Interviewer: The target is an RHS repeat protein from Prevotellaceae: MKKLAIYTTSNGFTYDALGNVVTKQTANLKKEGKTINYEYDYGRLTAINYPDHPENNVKYHYGGINSSYNRIGRLMLREDGSGAIEYYYGKMGEVLKTVRTLIVPNQAVATYVTQWKYDSHNRLLEMIYPDEEKVTLSLPQHPFSPLFACAG

The starting design is a 68-residue minibinder: GRISLRSRVFLETVAYMIADQLVIDGKIEPDYILTLKDDPDNPETVTAEVEANPPGGSLRLDITATRN

Predicted starting complex, target first:
Amino acid sequence: MKKLAIYTTSNGFTYDALGNVVTKQTANLKKEGKTINYEYDYGRLTAINYPDHPENNVKYHYGGINSSYNRIGRLMLREDGSGAIEYYYGKMGEVLKTVRTLIVPNQAVATYVTQWKYDSHNRLLEMIYPDEEKVTLSLPQHPFSPLFACAG
Amino acid sequence: GRISLRSRVFLETVAYMIADQLVIDGKIEPDYILTLKDDPDNPETVTAEVEANPPGGSLRLDITATRN
């Protein structure tokens, strides 16, 4: 869409016409003539491509019109070289369940299911794991709204 | 007692959720670095560090899980 225009900032970013970052170039990548590439669909990030380490590529999948578990328009699945995270939402958009799949070379695939519980103000109180261990989280000062709930 | 592997995976998942939402919201760049750090003197505790390197500086979020 654009004429060829290569703009390097101090961090080597380029942008599309909508202002989304589409490439990043570190000093090492610049020496190799390569870039980290970002892909978008409908303005939402869908992929991060690492030219020297494609095993670390990240893919984001969003719920389509026929999605269940209140995932329509929300992040449904994150994939990278370590495995995947699948998200399930409540009617208010709060995460109610995650499924973390770990892929480690030469090991069986491991799957961890976590259910999330929120207090009456949609703030995370505690996590109750399948193994019954209780864990207290200390979150950053900046509130990210109640992203988490576990079913007890 | 040492915090379990399952609780470490849970903390990692929390960190990814927070960081990815920040990326989707445009508040940090998409290629943040997530590192889990143990404290050898406090085996009940693990910290997830999320680092992003926007132009002009860096941002770090620390999320700590402690076994009760």
């Amino acid at each position: 869409m654009k004429k060829l225009a290569i703009y390097t900032t101090s961090n080597g970013f380029t942008y599309d016409a909508l202002g989304n970052v589409v490439t990043k170039q570190t000093a090492n990548l610049k020496k190799e003539g390569k870039t980290i590439n970002y892909e978008y669909d409908y303005g939402r990030l869908t992929a991060i491509n690492y030219p020297d380490h494609p095993e670390n590529n990240v893919k984001y999948h969003y719920g389509g019109i026929n999605s269940s578990y209140n995932r329509i328009g929300r992040l449904m699945l994150r994939e990278d070289g370590s495995g995947a995270i699948e998200y399930y939402y409540g009617k208010m958009g709060e995460v109610l369940k995650t499924v973390r799949t770990l892929i480690v070379p030469n090991q069986a695939v491991a799957t961890y299911v976590t259910q999330w519980k929120y207090d009456s103000h949609n703030r995370l109180l505690e996590m109750i794991y399948p193994d019954e261990e209780k864990v207290t989280l200390s979150l950053p000062q900046h509130p990210f709204s109640p992203l988490f709930a576990c079913a007890g | 007692g040492r915090i379990s592997l399952r609780s470490r995976v849970f903390l990692e998942t929390v960190a990814y959720m927070i960081a990815d939402q920040l990326v989707i919201d445009g508040k940090i760049e998409p290629d943040y670095i997530l590192t889990l750090k143990d404290d050898p003197d406090n085996p009940e505790t693990v910290t997830a560090e999320v680092e992003a390197n926007p132009p002009g500086g860096s941002l770090r979020l620390d999320i700590t899980a402690t076994r009760n």

Designer: All structures and outcomes here are computed predictions, with no experimental confirmation.

Interviewer: True or false: editing the binder with S4H/I63Y strengthens predicted binding.

Designer: False; predicted binding gets far weaker, so the starting design remains our reference. Binder S4 hydrogen-bonds to target E133, and I63, on the binder's third strand, rests against target P140. The mutant cannot be placed reliably, and either edit could be responsible.

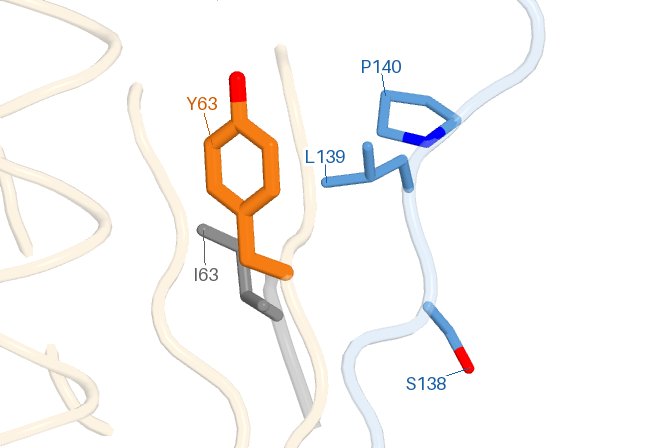
I63Y is shown near target S138, L139 and P140, with the old side chain gray, the new one orange and target residues blue. Each close-up shows one of several predicted models, with close polar atoms joined by dashes; a bond that most other predictions lack is treated as absent in the text.

Interviewer: Explain what S4N/F10L/Y16W does to binding.

Designer: It severely impairs predicted binding, leaving no dependable pose. In the binder's first helix, F10 nestles among target T114, W116, M127, Y129 and L137, while Y16 meets target R78 and I85. Leucine may fit that pocket poorly, but the edits cannot be separated.

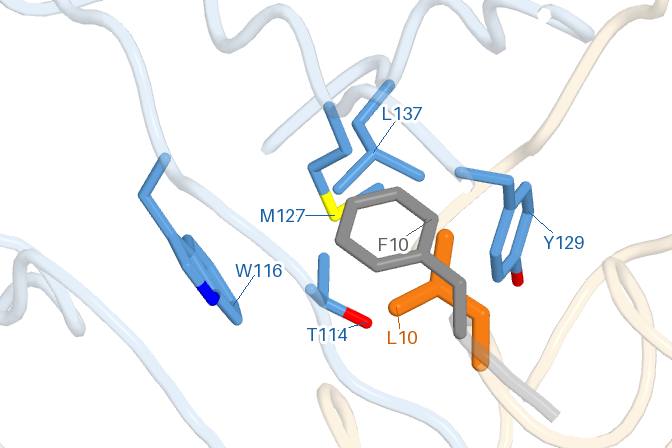
F10L is shown with target T114, W116, M127, Y129 and L137.

Interviewer: Say whether E12Y/M17S/P54Y hurts or helps.

Designer: It hurts predicted binding greatly, and the binder's placement becomes uncertain. Tyrosine cannot reproduce E12's salt bridge to target R100, and serine lacks M17's hydrophobic reach toward target Y87, V95, W116 and F148. Binder P54 has no consistent target contact, though replacing it could alter its loop.

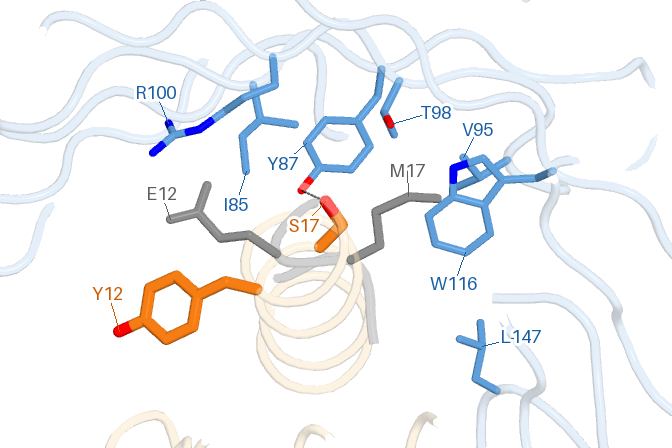
M17S and E12Y are shown with target Y87, V95, R100 and W116.

Interviewer: Can you tell me whether R6V/S7F improves or worsens binding?

Designer: Neither; the prediction looks neutral, and the reference stays. Valine still touches target Y112 and P130 and adds Y129. Phenylalanine trades serine's hydrogen bond to target E133 for packing against Y129 and V135, and binder S4 also loses its bond to E133. The gains and losses may cancel.

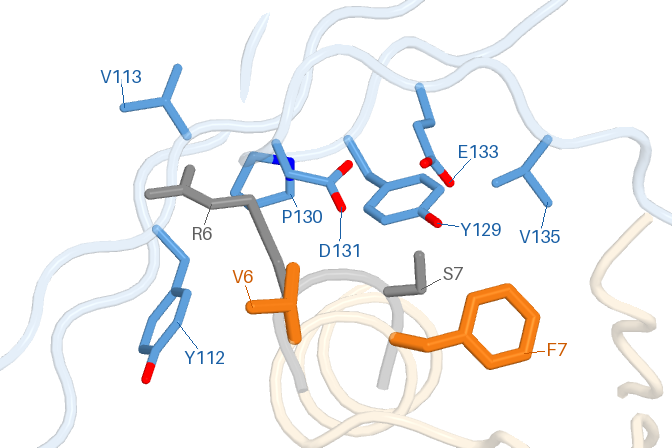
R6V and S7F are shown with target Y112, Y129, P130, E133 and V135.

Interviewer: I need a binder at least as good as the reference. Does Y16Q/I18G/E29N clear that bar?

Designer: Yes, it is predicted to match it, though it isn't carried forward. Glutamine keeps the contacts with target R78 and I85. Glycine gives up most of I18's packing against target F144 and F148, while binder L22 picks up target L147. Asparagine, in a binder loop, exchanges target F13 and a salt bridge to K24 for contact with V21.

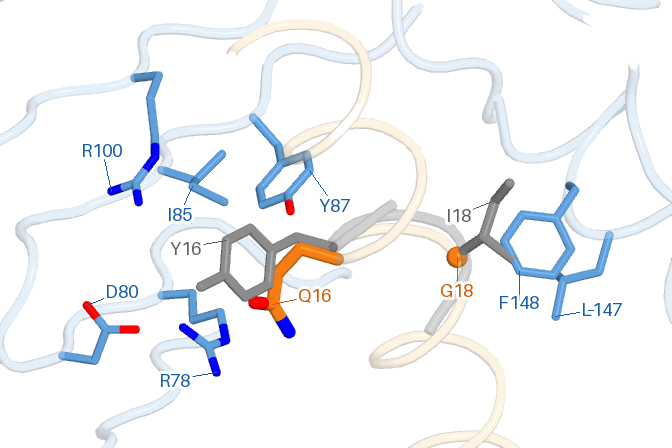
Y16Q and I18G are shown with target R78, I85, L147 and F148.

Interviewer: Describe how F10D/Y16R/T64V binds compared with the reference.

Designer: It is predicted to bind more tightly and becomes the reference. Aspartate occupies F10's pocket and hydrogen-bonds to target T114 and Y129, whose hydroxyls offer polar partners that phenylalanine cannot use this way. Binder R6 also gains a bond to T114. Binder R16 keeps its position's packing despite the nearby positive charge of target R78, and V64 preserves the backbone bond to target S138. The new hydrogen bonds plausibly help, but no edit is isolated.

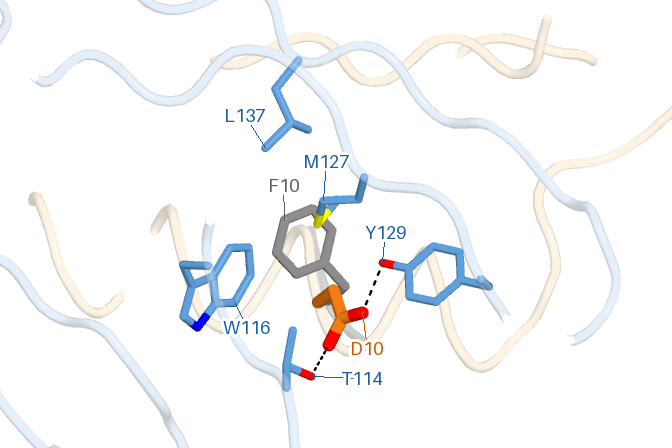
F10D is shown with target T114, W116, M127 and Y129.

Interviewer: True or false: L22Y/N68V strengthens predicted binding.

Designer: False; predicted binding is essentially unchanged, so neither edit is kept. Tyrosine retains target F144 and adds P143. At the binder's end, valine replaces a hydrogen bond to target T136 with packing, while the backbone bond to target K134 survives.

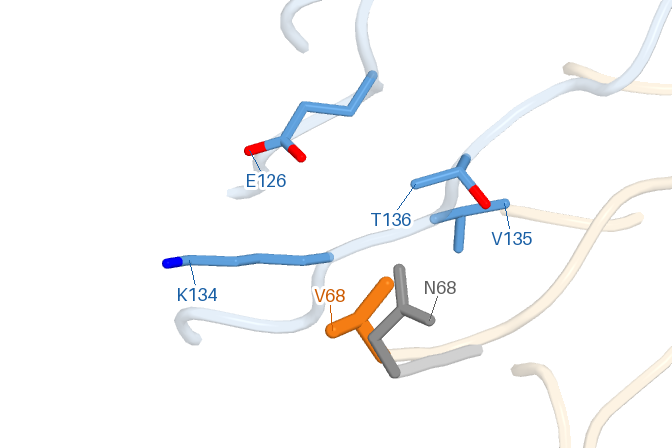
N68V is shown with target K134, V135 and T136.

Interviewer: Explain what R6M/V9I does to binding.

Designer: It sharply impairs predicted binding, and no convincing complex emerges. Binder R6 hydrogen-bonds to target T114 and the V113 backbone, which methionine's side chain cannot reproduce. Isoleucine might also crowd V9's place against target R100, L102 and Y112. The R6V mutant tolerates losing arginine, but it lacks D10, so any need for R6 may depend on its neighbors.

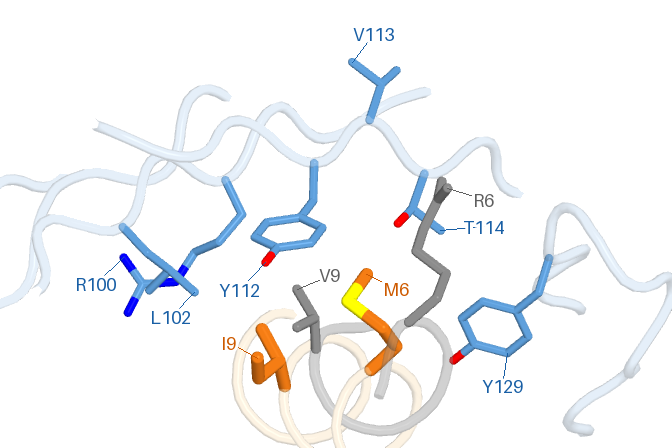
R6M and V9I are shown with target R100, L102, Y112, V113 and T114.

Interviewer: Say whether D31N/L61Y hurts or helps.

Designer: It hurts badly in the prediction. Binder loop residue D31 forms a salt bridge with target K24 and a hydrogen bond with Y50; neutral asparagine loses both and simply lies against target F13 and K24. Binder position 61 touches target P140 either way. The lost charge is a likely cause, though tyrosine's bulk could contribute.

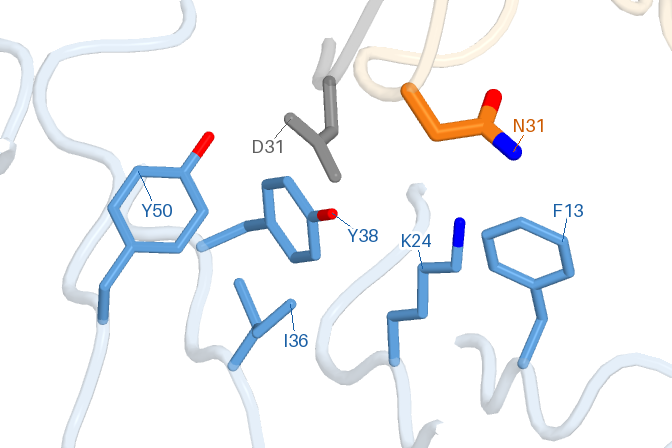
D31N is shown with target F13, K24, Y38 and Y50.

Interviewer: Can you tell me whether V14A improves or worsens binding?

Designer: Neither; it is predicted to be neutral, and valine stays. Alanine still reaches target W116 from the helix, and binder M17 now touches that ring too, perhaps compensating for the smaller side chain.

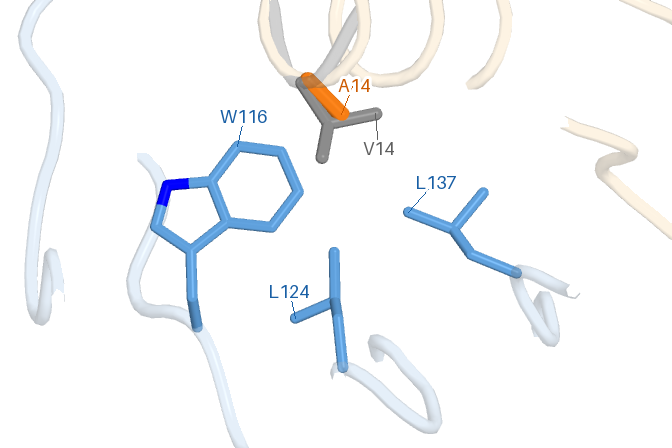
V14A is shown with target W116, L124 and L137.

Interviewer: I need at least the reference's predicted binding. Does L61M deliver?

Designer: Yes, it matches it in the prediction, without replacing it. Leucine and methionine both lean on target P140 from the third strand, so these similarly sized hydrophobic residues appear interchangeable.

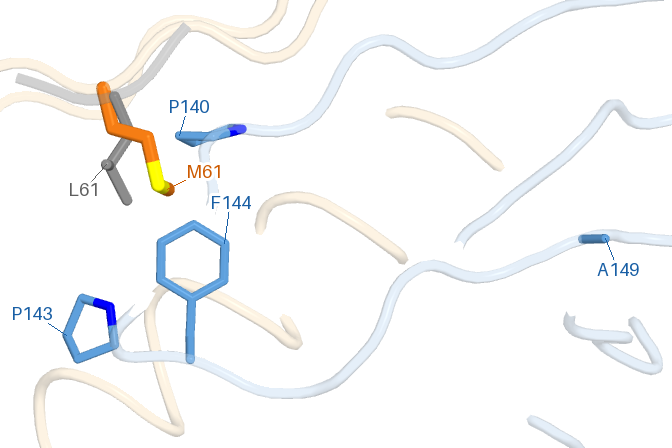
L61M is shown with target P140, P143 and F144.

Interviewer: Describe how M17F binds compared with the reference.

Designer: It binds more tightly in the prediction and becomes the reference. Methionine touches target Y87 and V95; phenylalanine keeps those and extends to Y89, L147, F148 and A149. The broad ring appears to fill this aromatic, hydrophobic patch better. Some packing elsewhere is lost, but the net gain belongs to this one edit.

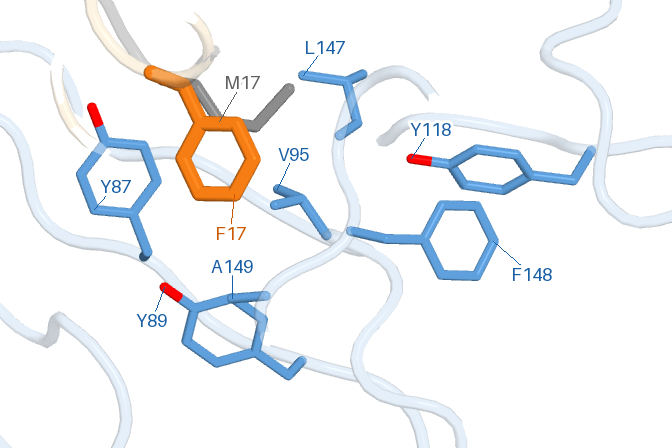
M17F is shown with target Y87, Y89, V95, L147, F148 and A149.

Interviewer: True or false: N68E strengthens predicted binding.

Designer: False; predicted binding stays about level, and the edit is dropped. Glutamate preserves the backbone bond to target K134 and the hydrogen bond to T136. It approaches negatively charged target E126 with no evident net cost.

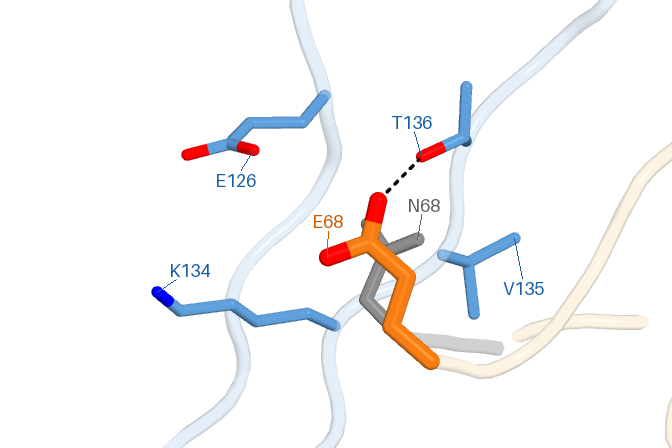
N68E is shown with target E126, K134 and T136.

Interviewer: Explain what I63T does to binding.

Designer: It greatly impairs predicted binding, leaving the pose unresolved. In the reference, binder I63 lies against target L139. Threonine is similarly branched but smaller and more polar, suggesting that isoleucine's hydrophobic surface supports this contact or the binder's own fold.

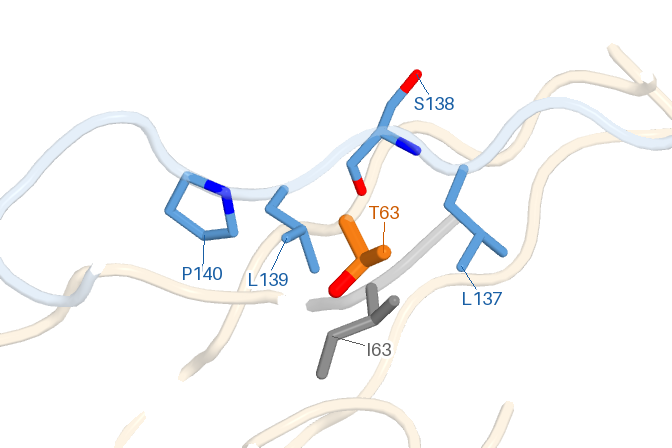
I63T is laid onto the reference's pose beside target L137, S138, L139 and P140.

Interviewer: Say whether A65L/N68Q hurts or helps.

Designer: It helps predicted binding, and both edits enter the reference. Binder A65 only grazes the neighboring target strand, whereas leucine settles against its V135 and L137. Glutamine keeps the bonds to target K134 and T136 and adds packing against K134. Since the other mutants at position 68 are neutral, leucine seems the likelier contributor, though it isn't tested alone.

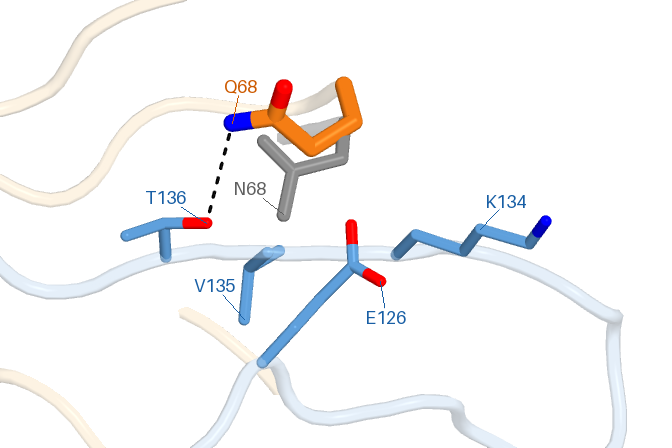
N68Q is shown with target K134, V135 and T136.

Interviewer: Can you tell me whether L22Y/Y32Q improves or worsens binding?

Designer: It worsens predicted binding drastically, with no trustworthy placement. Binder L22 meets target F144, while binder loop residue Y32 only brushes target Y60 and R78. L22Y is tolerated alongside N68V, which casts suspicion on Y32Q, but the target contacts don't explain the loss.

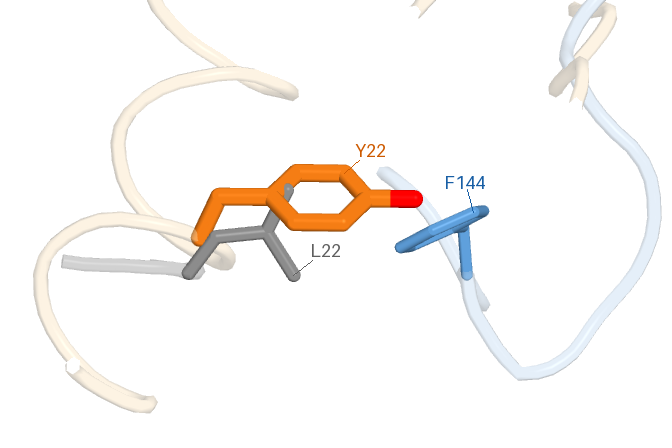
L22Y is laid onto the reference's pose beside target F144.

Interviewer: I need a binder no worse than the reference. Does D10M/I18F/I63W qualify?

Designer: No, its predicted binding falls short. Methionine contacts target W116 and M127 but forfeits aspartate's hydrogen bonds to T114 and Y129. Phenylalanine keeps I18's contact with target P146, and tryptophan spans target L139 and P140. Meanwhile, binder F17 loses target L147 and A149. Either the missing bonds or the disturbed packing could account for the decline.

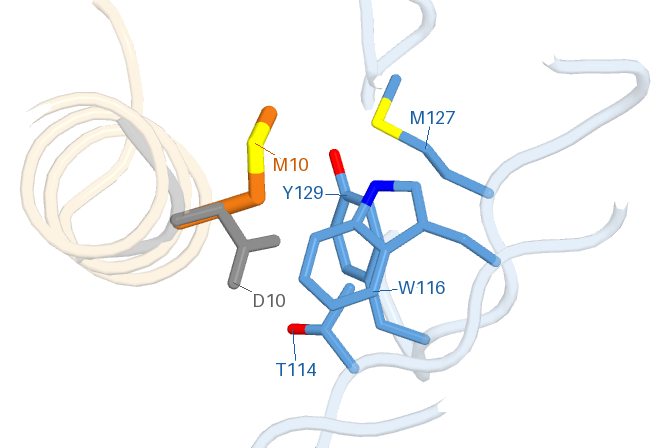
D10M is shown with target T114, W116, M127 and Y129.

Interviewer: Describe how E12N binds compared with the reference.

Designer: It is predicted to bind far more weakly. Binder E12 forms a salt bridge with target R100, which the shorter, uncharged asparagine scarcely reaches. Binder I63 also loses target L139. As a lone edit, this suggests that glutamate's charge and length matter here.

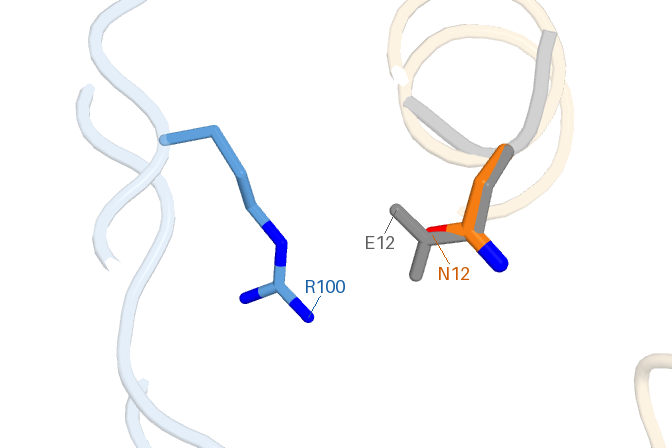
E12N is shown with target R100.

Interviewer: True or false: I3G/F17K/I18Y strengthens predicted binding.

Designer: False; predicted binding gets much weaker, and the binder shifts. Lysine retains only target Y87 and Y89, and its charge probably suits that hydrophobic patch poorly. Neither glycine nor tyrosine holds a lasting target contact, and binder S4 and S7 lose their hydrogen bonds to target E133. Any of the edits could contribute.

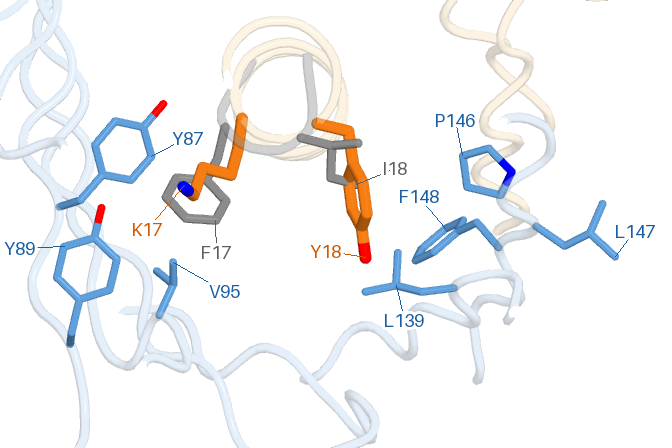
F17K and I18Y are shown with target Y87, Y89, V95, P146, L147 and F148.

Interviewer: Which design is best overall?

Designer: The one carrying F10D/Y16R/M17F/T64V/A65L/N68Q, which has a confidently modelled interface and is predicted to bind far better than the start: GRISLRSRVDLETVARFIADQLVIDGKIEPDYILTLKDDPDNPETVTAEVEANPPGGSLRLDIVLTRQ

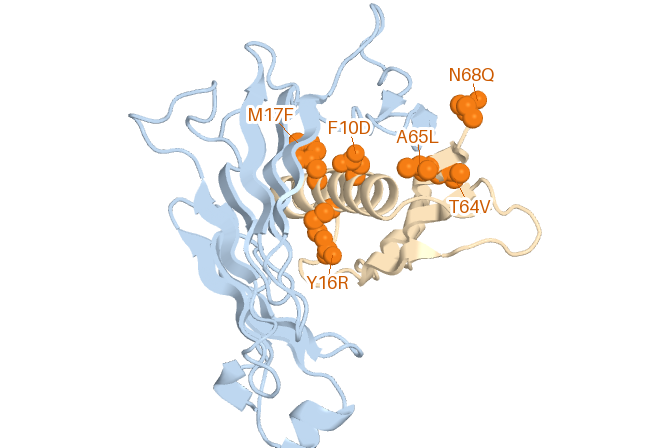
The final complex shows the target in pale blue, the binder in pale orange and side chains that differ from the start as orange spheres.

Interviewer: What does this target want from a binder?

Designer: Along the binder's helix, the predictions favor phenylalanine at 17 for the patch around target Y87 and F148, and glutamate at 12 for target R100; single edits support both. Combined edits point to aspartate at 10 and arginine at 6 for hydrogen bonds around target T114, and to aspartate at loop position 31 for target K24.

They also favor a binder strand whose backbone pairs with target K134, T136 and S138, with isoleucine at 63 and probably leucine at 65 supplying hydrophobic packing. Binder positions 14 and 68 look more forgiving, and 61 accepts methionine.

The predictions argue against removing the acidic side chains at binder positions 10, 12 and 31, making 17 small or charged, or making 63 polar. Mutants with large aromatics at 63 or glutamine at 32 also fare poorly, although accompanying edits leave the cause uncertain.